# Changing a nanobody against an Asticcacaulis PIN domain protein

Our target is a PIN domain-containing protein from Asticcacaulis.

Target sequence: MTAVLDSSAVLALLWREKGCDIVETYLRDAMISTINLAEVYTKCTERSVDPGVVASVLAKQSVTIVDFSAPQALLAGKLRQQTKALGLSLGDRACLAVAMMERATVVTADKPWANVGLNLKIVVIR

Starting nanobody, numbered sequentially rather than by an antibody scheme: QVQLVESGGGLVQAGDSLRLSCAASGRTYSLINMAWFRQAPGKEREFVAAINLLGGNTYYADSVRGRFTISKDNAKNTVNLRMNSLKSEDTAIYYCAAAEWVRLSRIGRPEDYDYWGQGTQVTVSS

The two are predicted to dock like this:
């Protein structure tokens, strides 16, 4: 089962937030967009944590880092109308774009994603 | 490239309290998980307690739950183990261990920790 992790899922994994055990079950075949990875690095910096730790953990768990591409950018833009009412950011739409293109399950800690109404499996971990 | 040094062991009477400290040096900013293990004569090394340095979550073996407390001192880059209501069964060499990251499901497994101290003896007389 292929999964795409948003930034909240990775933060829950690292900080052992509620639902981190669910994230662990998806790590075998997991991906993260470079956009969401940047959000994780930003949060690490804000909390005085070396972002290199995230890179090491993701590598040890064989998580695939997916560069944000022009086709993904177009799809993320098109998703604006469907996601605006839920308040999903550009980073959230980048994650969704990867999931749609890869036919992957989305793993997130953000409850509003459950209502996104796309043809995707979305796992909300808490 | 990470060195761990335990201190605080000694001889105490049953019912006493004792505090162990583990000082970490070297490339310590990448460590997320630290733990205490112990080994009594003729027995295998067993899990005592663990802490996630990012979120502060703590985990305990059943044999010590309610009596021992693991904590971190971010200013001194140390992890402490306060041991209350000590029993003769707590007599062992106590080892500090660390890793960049350990899955929650494997938090008590010694083989998942990369760095180890030399140990400090705790002897509880009856």
């Amino acid at each position: 089962m292929t999964a795409v992790l948003d930034s909240s899922a990775v933060l829950a994994l690292l900080w052992r937030e509620k639902g981190c055990d669910i994230v662990e079950t998806y790590l075998r075949d997991a991906m993260i967009s470079t956009i969401n990875l940047a959000e994780v690095y930003t949060k690490c910096t804000e909390r005085s944590v070396d972002p290199g730790v995230v890179a090491s953990v993701l590598a040890k768990q064989s998580v695939t880092i997916v560069d944000f591409s022009a086709p993904q950018a177009l799809l993320a833009g098109k998703l604006r109308q469907q996601t605006k009412a839920l308040g999903l950011s550009l980073g959230d739409r980048a994650c969704l774009a990867v999931a749609m293109m890869e036919r992957a399950t989305v793993v997130t800690a953000d409850k509003p994603w459950a209502n996104v109404g796309l043809n995707l499996k979305i796992v909300v971990i808490r | 490239q990470v060195q761990l040094v335990e201190s605080g062991g000694g001889l105490v009477q049953a019912g006493d309290s004792l505090r162990l400290s583990c000082a970490a040096s070297g490339r310590t900013y990448s460590l997320i998980n630290m733990a205490w293990f112990r080994q009594a004569p003729g027995k295998e090394r067993e899990f005592v307690a663990a802490i996630n340095l990012l979120g502060g979550n703590t985990y305990y073996a059943d044999s010590v739950r309610g009596r021992f407390t693991i904590s971190k001192d971010n200013a001194k880059n140390t992890v402490n183990l306060r041991m209350n209501s000590l029993k003769s069964e707590d007599t062992a060499i106590y080892y500090c261990a660390a890793a960049e990251w350990v899955r929650l499901s494997r938090i008590g497994r010694p083989e998942d920790y990369d760095y180890w101290g030399q140990g400090t003896q705790v002897t509880v007389s009856s």

Every structure and outcome we discuss comes from computer prediction, with nothing measured at the bench.

## Asparagine 52 to leucine

We begin in the nanobody's CDR2 with asparagine 52 to leucine, and predicted affinity is far lower. In the parent, our best design so far, Asn52 hydrogen-bonds to the backbone of target Leu14 and rests against target Arg16. The mutant cannot be placed reliably on the target. Perhaps a bulkier, greasy side chain fits poorly in this polar spot.

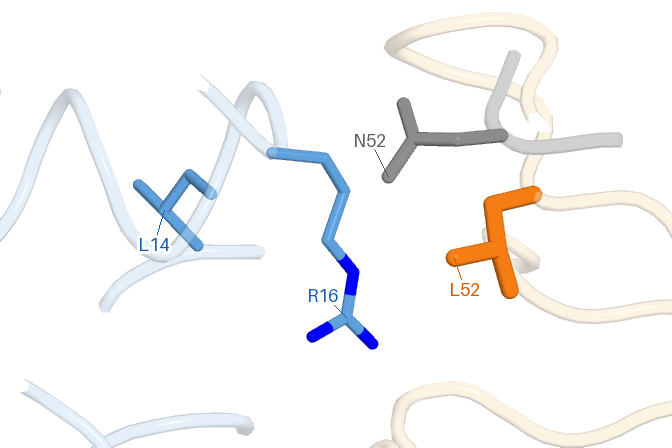
Asparagine 52 to leucine near target Leu14 and Arg16, with the old side chain gray, the new one orange and target residues blue. Dashes in these pictures mark polar contacts in a single prediction; some don't hold up in repeat predictions, and the text doesn't count them.

## Tyrosine 29 to aspartate, leucine 54 to tyrosine, arginine 103 to asparagine

With tyrosine 29 to aspartate, leucine 54 to tyrosine and arginine 103 to asparagine, the mutant scores far below the parent. In the parent, Tyr29 leans on target Asp50, Leu54 sits among target Leu14, Trp15 and Val49, and Arg103 reaches target Glu24 and Gln61. Again, no reliable complex emerges. Charge repulsion at 29, crowding at 54 and lost reach at 103 are all plausible, but we cannot separate them.

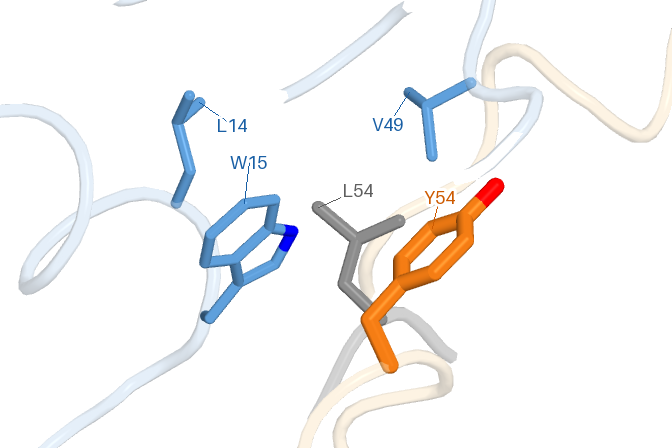
Leucine 54 to tyrosine, with target Leu14, Trp15 and Val49.

## Asparagine 33 to aspartate

Next comes asparagine 33 to aspartate, in CDR1, and predicted binding is improved. Where the asparagine only grazes target Arg16, the aspartate forms a salt bridge with it. The side chains are almost the same shape, so the gain probably comes from charge. This mutant becomes the parent.

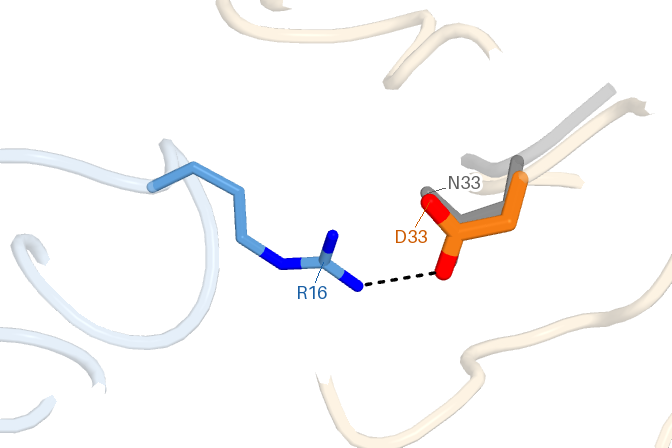
Asparagine 33 to aspartate, beside target Arg16.

## Leucine 54 to isoleucine

Changing leucine 54 to isoleucine leaves predicted binding essentially unchanged. Residue 54 keeps target Trp15 and Val49, gives up Leu14 and gains a backbone hydrogen bond to target Arg47. Meanwhile, the nanobody's Trp101 picks up Leu14. The contacts seem to be redistributed without net benefit, and we keep the parent.

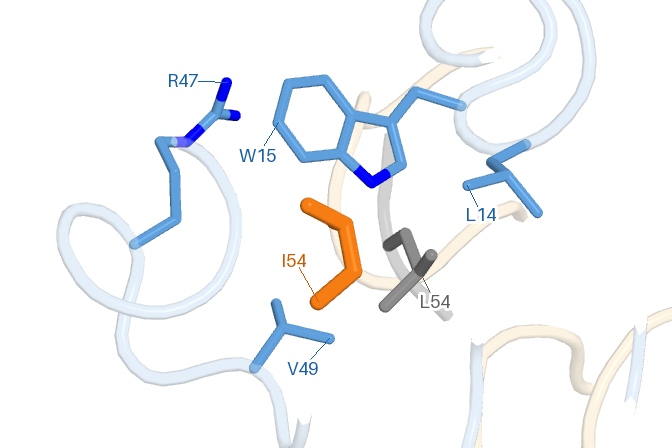
Leucine 54 to isoleucine, among target Leu14, Trp15, Arg47 and Val49.

## Arginine 103 to leucine

In CDR3, arginine 103 to leucine scores about level with the parent. The arginine lies along target Glu24 and Leu27 and hydrogen-bonds to Gln61. Leucine simply touches Glu24 and Gln61, while the nanobody's Ser105 gains a hydrogen bond to Glu24. Apparently the positive charge is dispensable here. The parent stays.

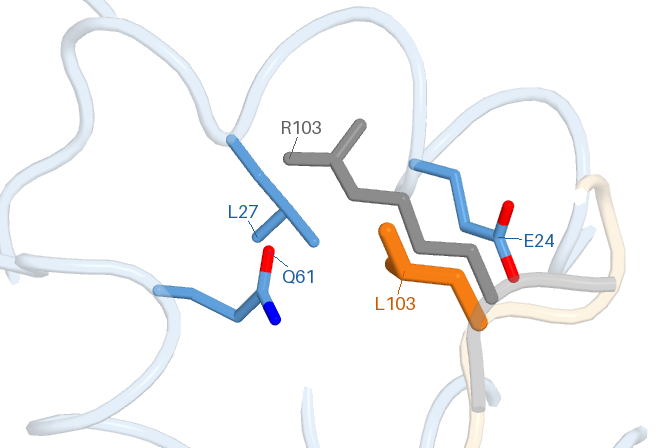
Arginine 103 to leucine, with target Glu24, Leu27 and Gln61.

## Tyrosine 29 to valine, isoleucine 32 to leucine, valine 102 to alanine

When we combine tyrosine 29 to valine, isoleucine 32 to leucine and valine 102 to alanine, predicted affinity decreases sharply. The parent's residues meet target Asp50, Val53 and Arg16 respectively, the last through a backbone hydrogen bond. The mutant has no trustworthy binding arrangement. Shrinking or reshaping these side chains may loosen the fit, though we cannot blame any one change.

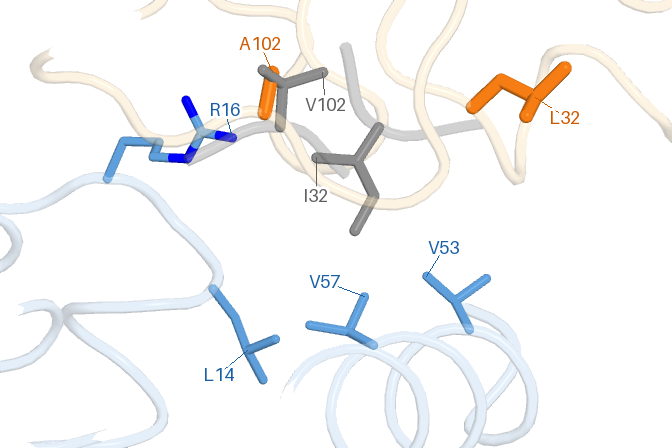
Valine 102 to alanine and isoleucine 32 to leucine, with target Leu14, Arg16, Val53 and Val57.

## Leucine 54 to isoleucine, asparagine 57 to proline, tryptophan 101 and arginine 103 to phenylalanine

Now we take leucine 54 to isoleucine, asparagine 57 to proline, tryptophan 101 to phenylalanine and arginine 103 to phenylalanine. Predicted affinity is much higher.

Trp101 touches target Leu13, Glu24, Val57 and Gln61, whereas Phe101 settles on a wholly hydrophobic set: Leu13, Leu14 and Val57. Phe103 trades the hydrogen bond to Gln61 for nonpolar contact, keeps Glu24 and Leu27, and adds Leu13. In CDR2, Ile54 again reaches target Arg47, and Pro57 meets target Arg16 as the asparagine did.

The nanobody's Glu100 and Leu104 lose their hydrogen bonds to the target, so better burial of greasy helical surface is a reasonable explanation. Still, only the isoleucine has been tried alone, to no clear effect, and the credit belongs to the group. We carry all four changes forward.

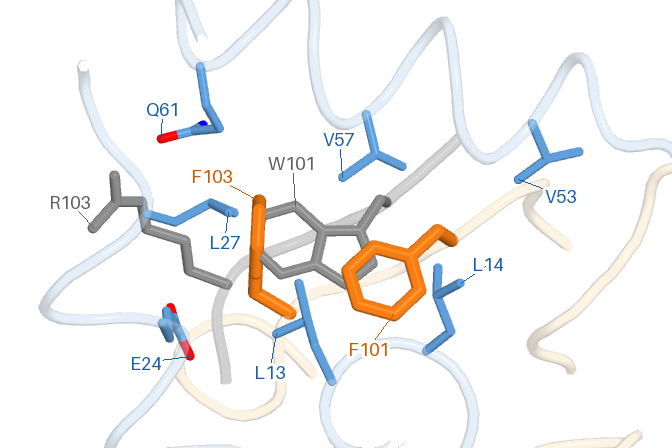
Tryptophan 101 to phenylalanine and arginine 103 to phenylalanine, with target Leu13, Leu14, Glu24, Leu27, Val53, Val57 and Gln61.

## Isoleucine 51 to lysine, asparagine 52 and valine 102 to isoleucine, phenylalanine 103 to tyrosine

This mutant combines isoleucine 51 to lysine, asparagine 52 to isoleucine, valine 102 to isoleucine and phenylalanine 103 to tyrosine, and predicted binding is greatly reduced. In CDR3, Ile102 keeps the backbone hydrogen bond to target Arg16, and Tyr103 adds a hydrogen bond to target Gln61.

CDR2 looks more disturbed. Lys51 makes no lasting contact, Ile52 loses the hydrogen bond to target Leu14, and both Ile52 and Ile54 part from target Trp15. A greasy residue at 52 is again a suspect, although it is not isolated here. The parent stands.

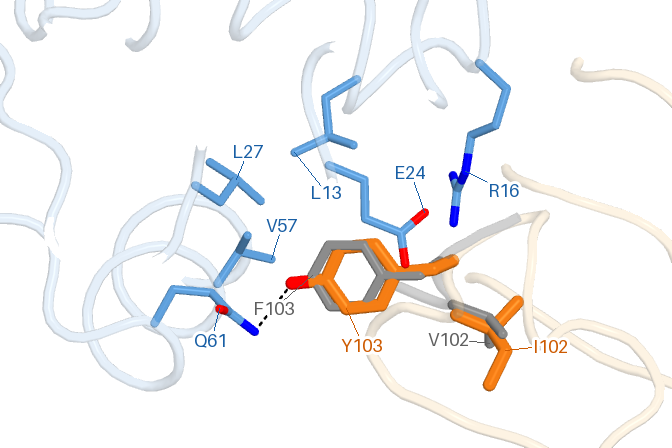
Phenylalanine 103 to tyrosine and valine 102 to isoleucine, with target Leu13, Arg16, Glu24, Leu27, Val57 and Gln61.

## Serine 30 to arginine, asparagine 52 to serine, aspartate 112 to glutamate

With serine 30 to arginine, asparagine 52 to serine and aspartate 112 to glutamate, predicted affinity increases. Ser30 hardly reaches the target, but Arg30 stretches across target Asp50, Gly52 and Val53, bringing positive charge near an acid, though without a modelled salt bridge. Residue 112 has no lasting contact in either form.

Notice that Ser52 gives up the hydrogen bond to target Leu14, so that bond is not essential. The smaller residue may leave room for Ile54, which now touches Leu14 and exchanges its backbone hydrogen bond with target Arg47 for one with Trp15. We cannot apportion the gain, and all three changes enter the parent.

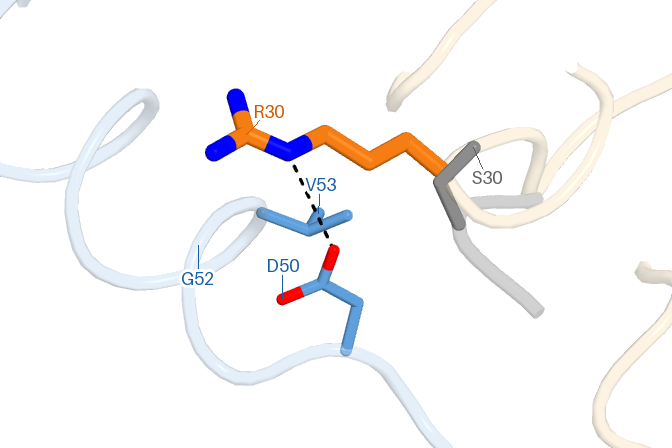
Serine 30 to arginine, with target Asp50, Gly52 and Val53.

## Glycine 55 to phenylalanine

Glycine 55 to phenylalanine puts the mutant far below the parent. The glycine just brushes target Trp15, while the new ring rests on target Arg47. Next door, the nanobody's Ile54 loses both target Leu14 and its backbone hydrogen bond to Trp15, and a new salt bridge from nanobody Arg106 to target Glu24 does not compensate. The loop may need glycine's small size or backbone freedom, and we retain it.

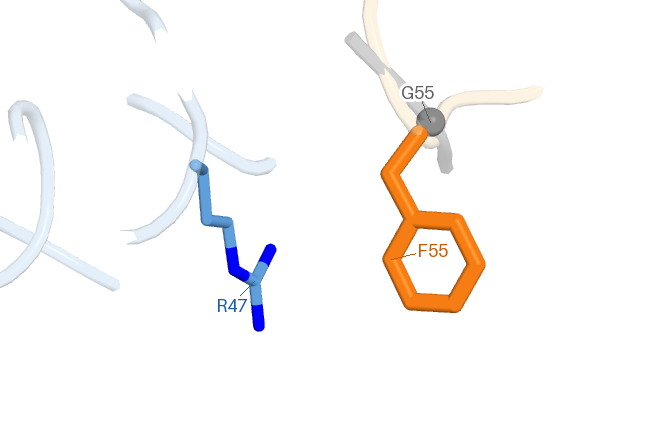
Glycine 55 to phenylalanine, beside target Arg47.

## Proline 57 to tyrosine

For proline 57 to tyrosine, predicted affinity is lower. In this parent, proline only skims target Trp15 and Arg16, and tyrosine makes fuller contact with Arg16. The contacts therefore don't explain the loss. Proline may help shape the loop, and it stays.

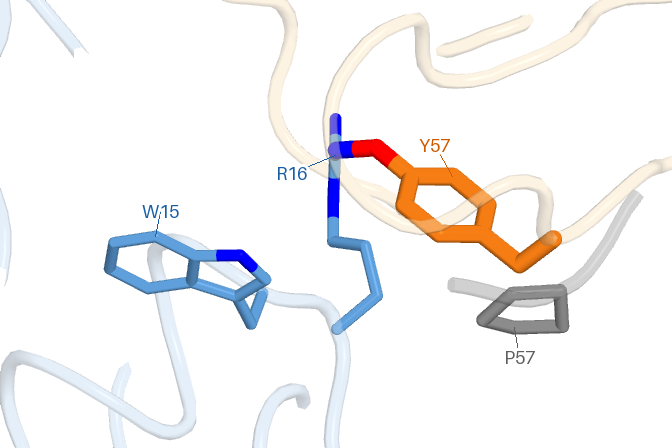
Proline 57 to tyrosine, near target Trp15 and Arg16.

## Arginine 106 to lysine

After arginine 106 to lysine, predicted binding is about the same. Both side chains are positive and make only glancing contact with target Glu24, so there is probably little to gain or lose. We keep the arginine.

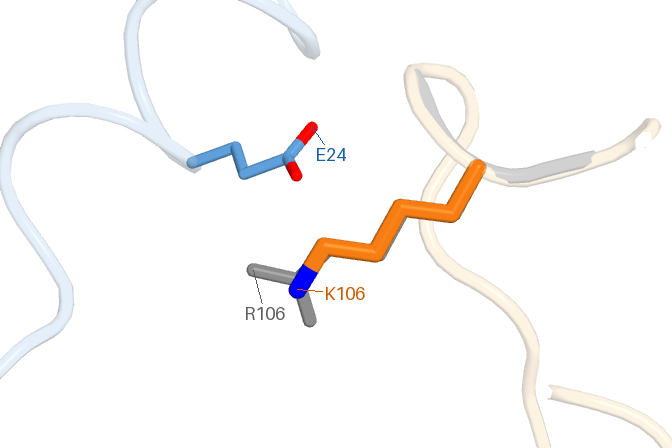
Arginine 106 to lysine, near target Glu24.

## Arginine 30 to threonine, aspartate 33 to glutamine, isoleucine 54 to leucine

Together, arginine 30 to threonine, aspartate 33 to glutamine and isoleucine 54 to leucine lower predicted affinity greatly. Thr30 loses target Asp50 and Gly52 and scarcely reaches Val53. Gln33 offers target Arg16 a hydrogen bond in place of the salt bridge, and Leu54 loses its packing against target Trp15, though the backbone bond survives.

The nanobody's Phe101 and Phe103 also lose some hydrophobic contact. Giving up the charge at 33 probably contributes, considering its earlier effect alone. None of these changes is kept.

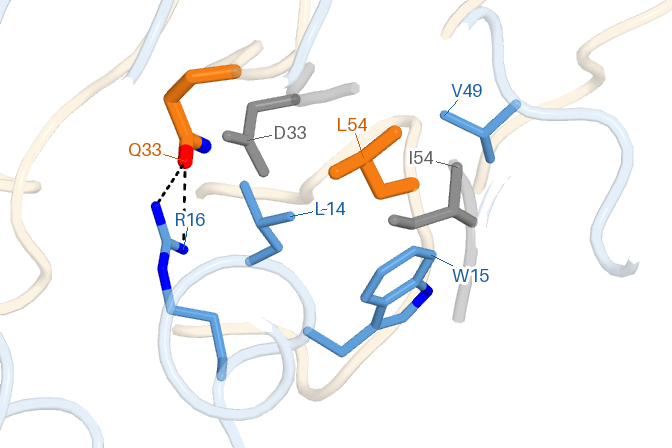
Isoleucine 54 to leucine and aspartate 33 to glutamine, with target Leu14, Trp15, Arg16 and Val49.

## Phenylalanine 101 to isoleucine

With phenylalanine 101 to isoleucine, predicted binding is sharply reduced. Isoleucine still touches target Leu14 and Val57 but misses Leu13, and the nanobody's Ile54 loses Leu14. Being hydrophobic is apparently not enough, and this site seems to need a ring's reach. Phenylalanine remains.

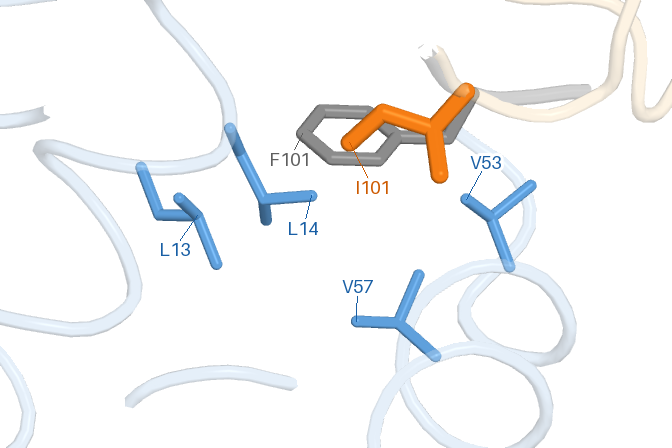
Phenylalanine 101 to isoleucine, among target Leu13, Leu14, Val53 and Val57.

## Isoleucine 54 to phenylalanine

Changing isoleucine 54 to phenylalanine decreases predicted affinity. Isoleucine nestles against target Leu14, Trp15 and Val49, with its backbone hydrogen-bonded to Trp15. Phenylalanine retains only Val49, which suggests that the ring is too bulky to sit as closely. We stay with the parent.

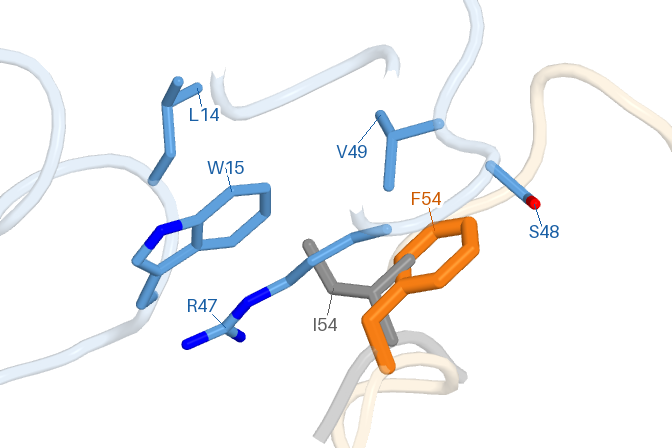
Isoleucine 54 to phenylalanine, with target Leu14, Trp15, Arg47, Ser48 and Val49.

## What this target wants from a binder

Our best design is the mutant that introduces Arg30, Ser52 and Glu112, and it inherits Asp33, Ile54, Pro57, Phe101 and Phe103. It scores far above the starting nanobody, with a confidently predicted interface.

Final sequence: QVQLVESGGGLVQAGDSLRLSCAASGRTYRLIDMAWFRQAPGKEREFVAAISLIGGPTYYADSVRGRFTISKDNAKNTVNLRMNSLKSEDTAIYYCAAAEFVFLSRIGRPEEYDYWGQGTQVTVSS

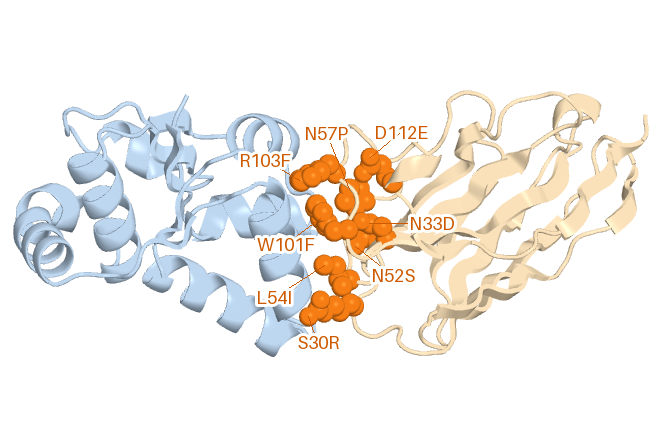
The whole final complex, with the target pale blue, the nanobody pale orange and side chains that differ from the start as orange spheres.

The predictions favor aromatic side chains in CDR3, with Phe101 and Phe103 covering the target's helical patch of Leu13, Leu14, Leu27 and Val57. Alongside them, nanobody Leu104 touches target Cys20, and Ser105 hydrogen-bonds to target Glu24. Target Arg16 is best met by a negative charge at nanobody position 33, together with a backbone hydrogen bond from Val102. Also in CDR1, Tyr29, the long Arg30 and Ile32 cover the target from Asp50 to Val53, although none is tested alone.

In CDR2, the predictions favor a branched aliphatic residue at 54 against target Leu14, Trp15 and Val49, supported by a small polar residue at 52, glycine at 55 and proline at 57. They argue against greasy residues at 52, aromatic rings at 54, 55 or 57, a neutral amide at 33, and replacing the ring at 101 with isoleucine. An added contact seems to offer little when it costs these central ones.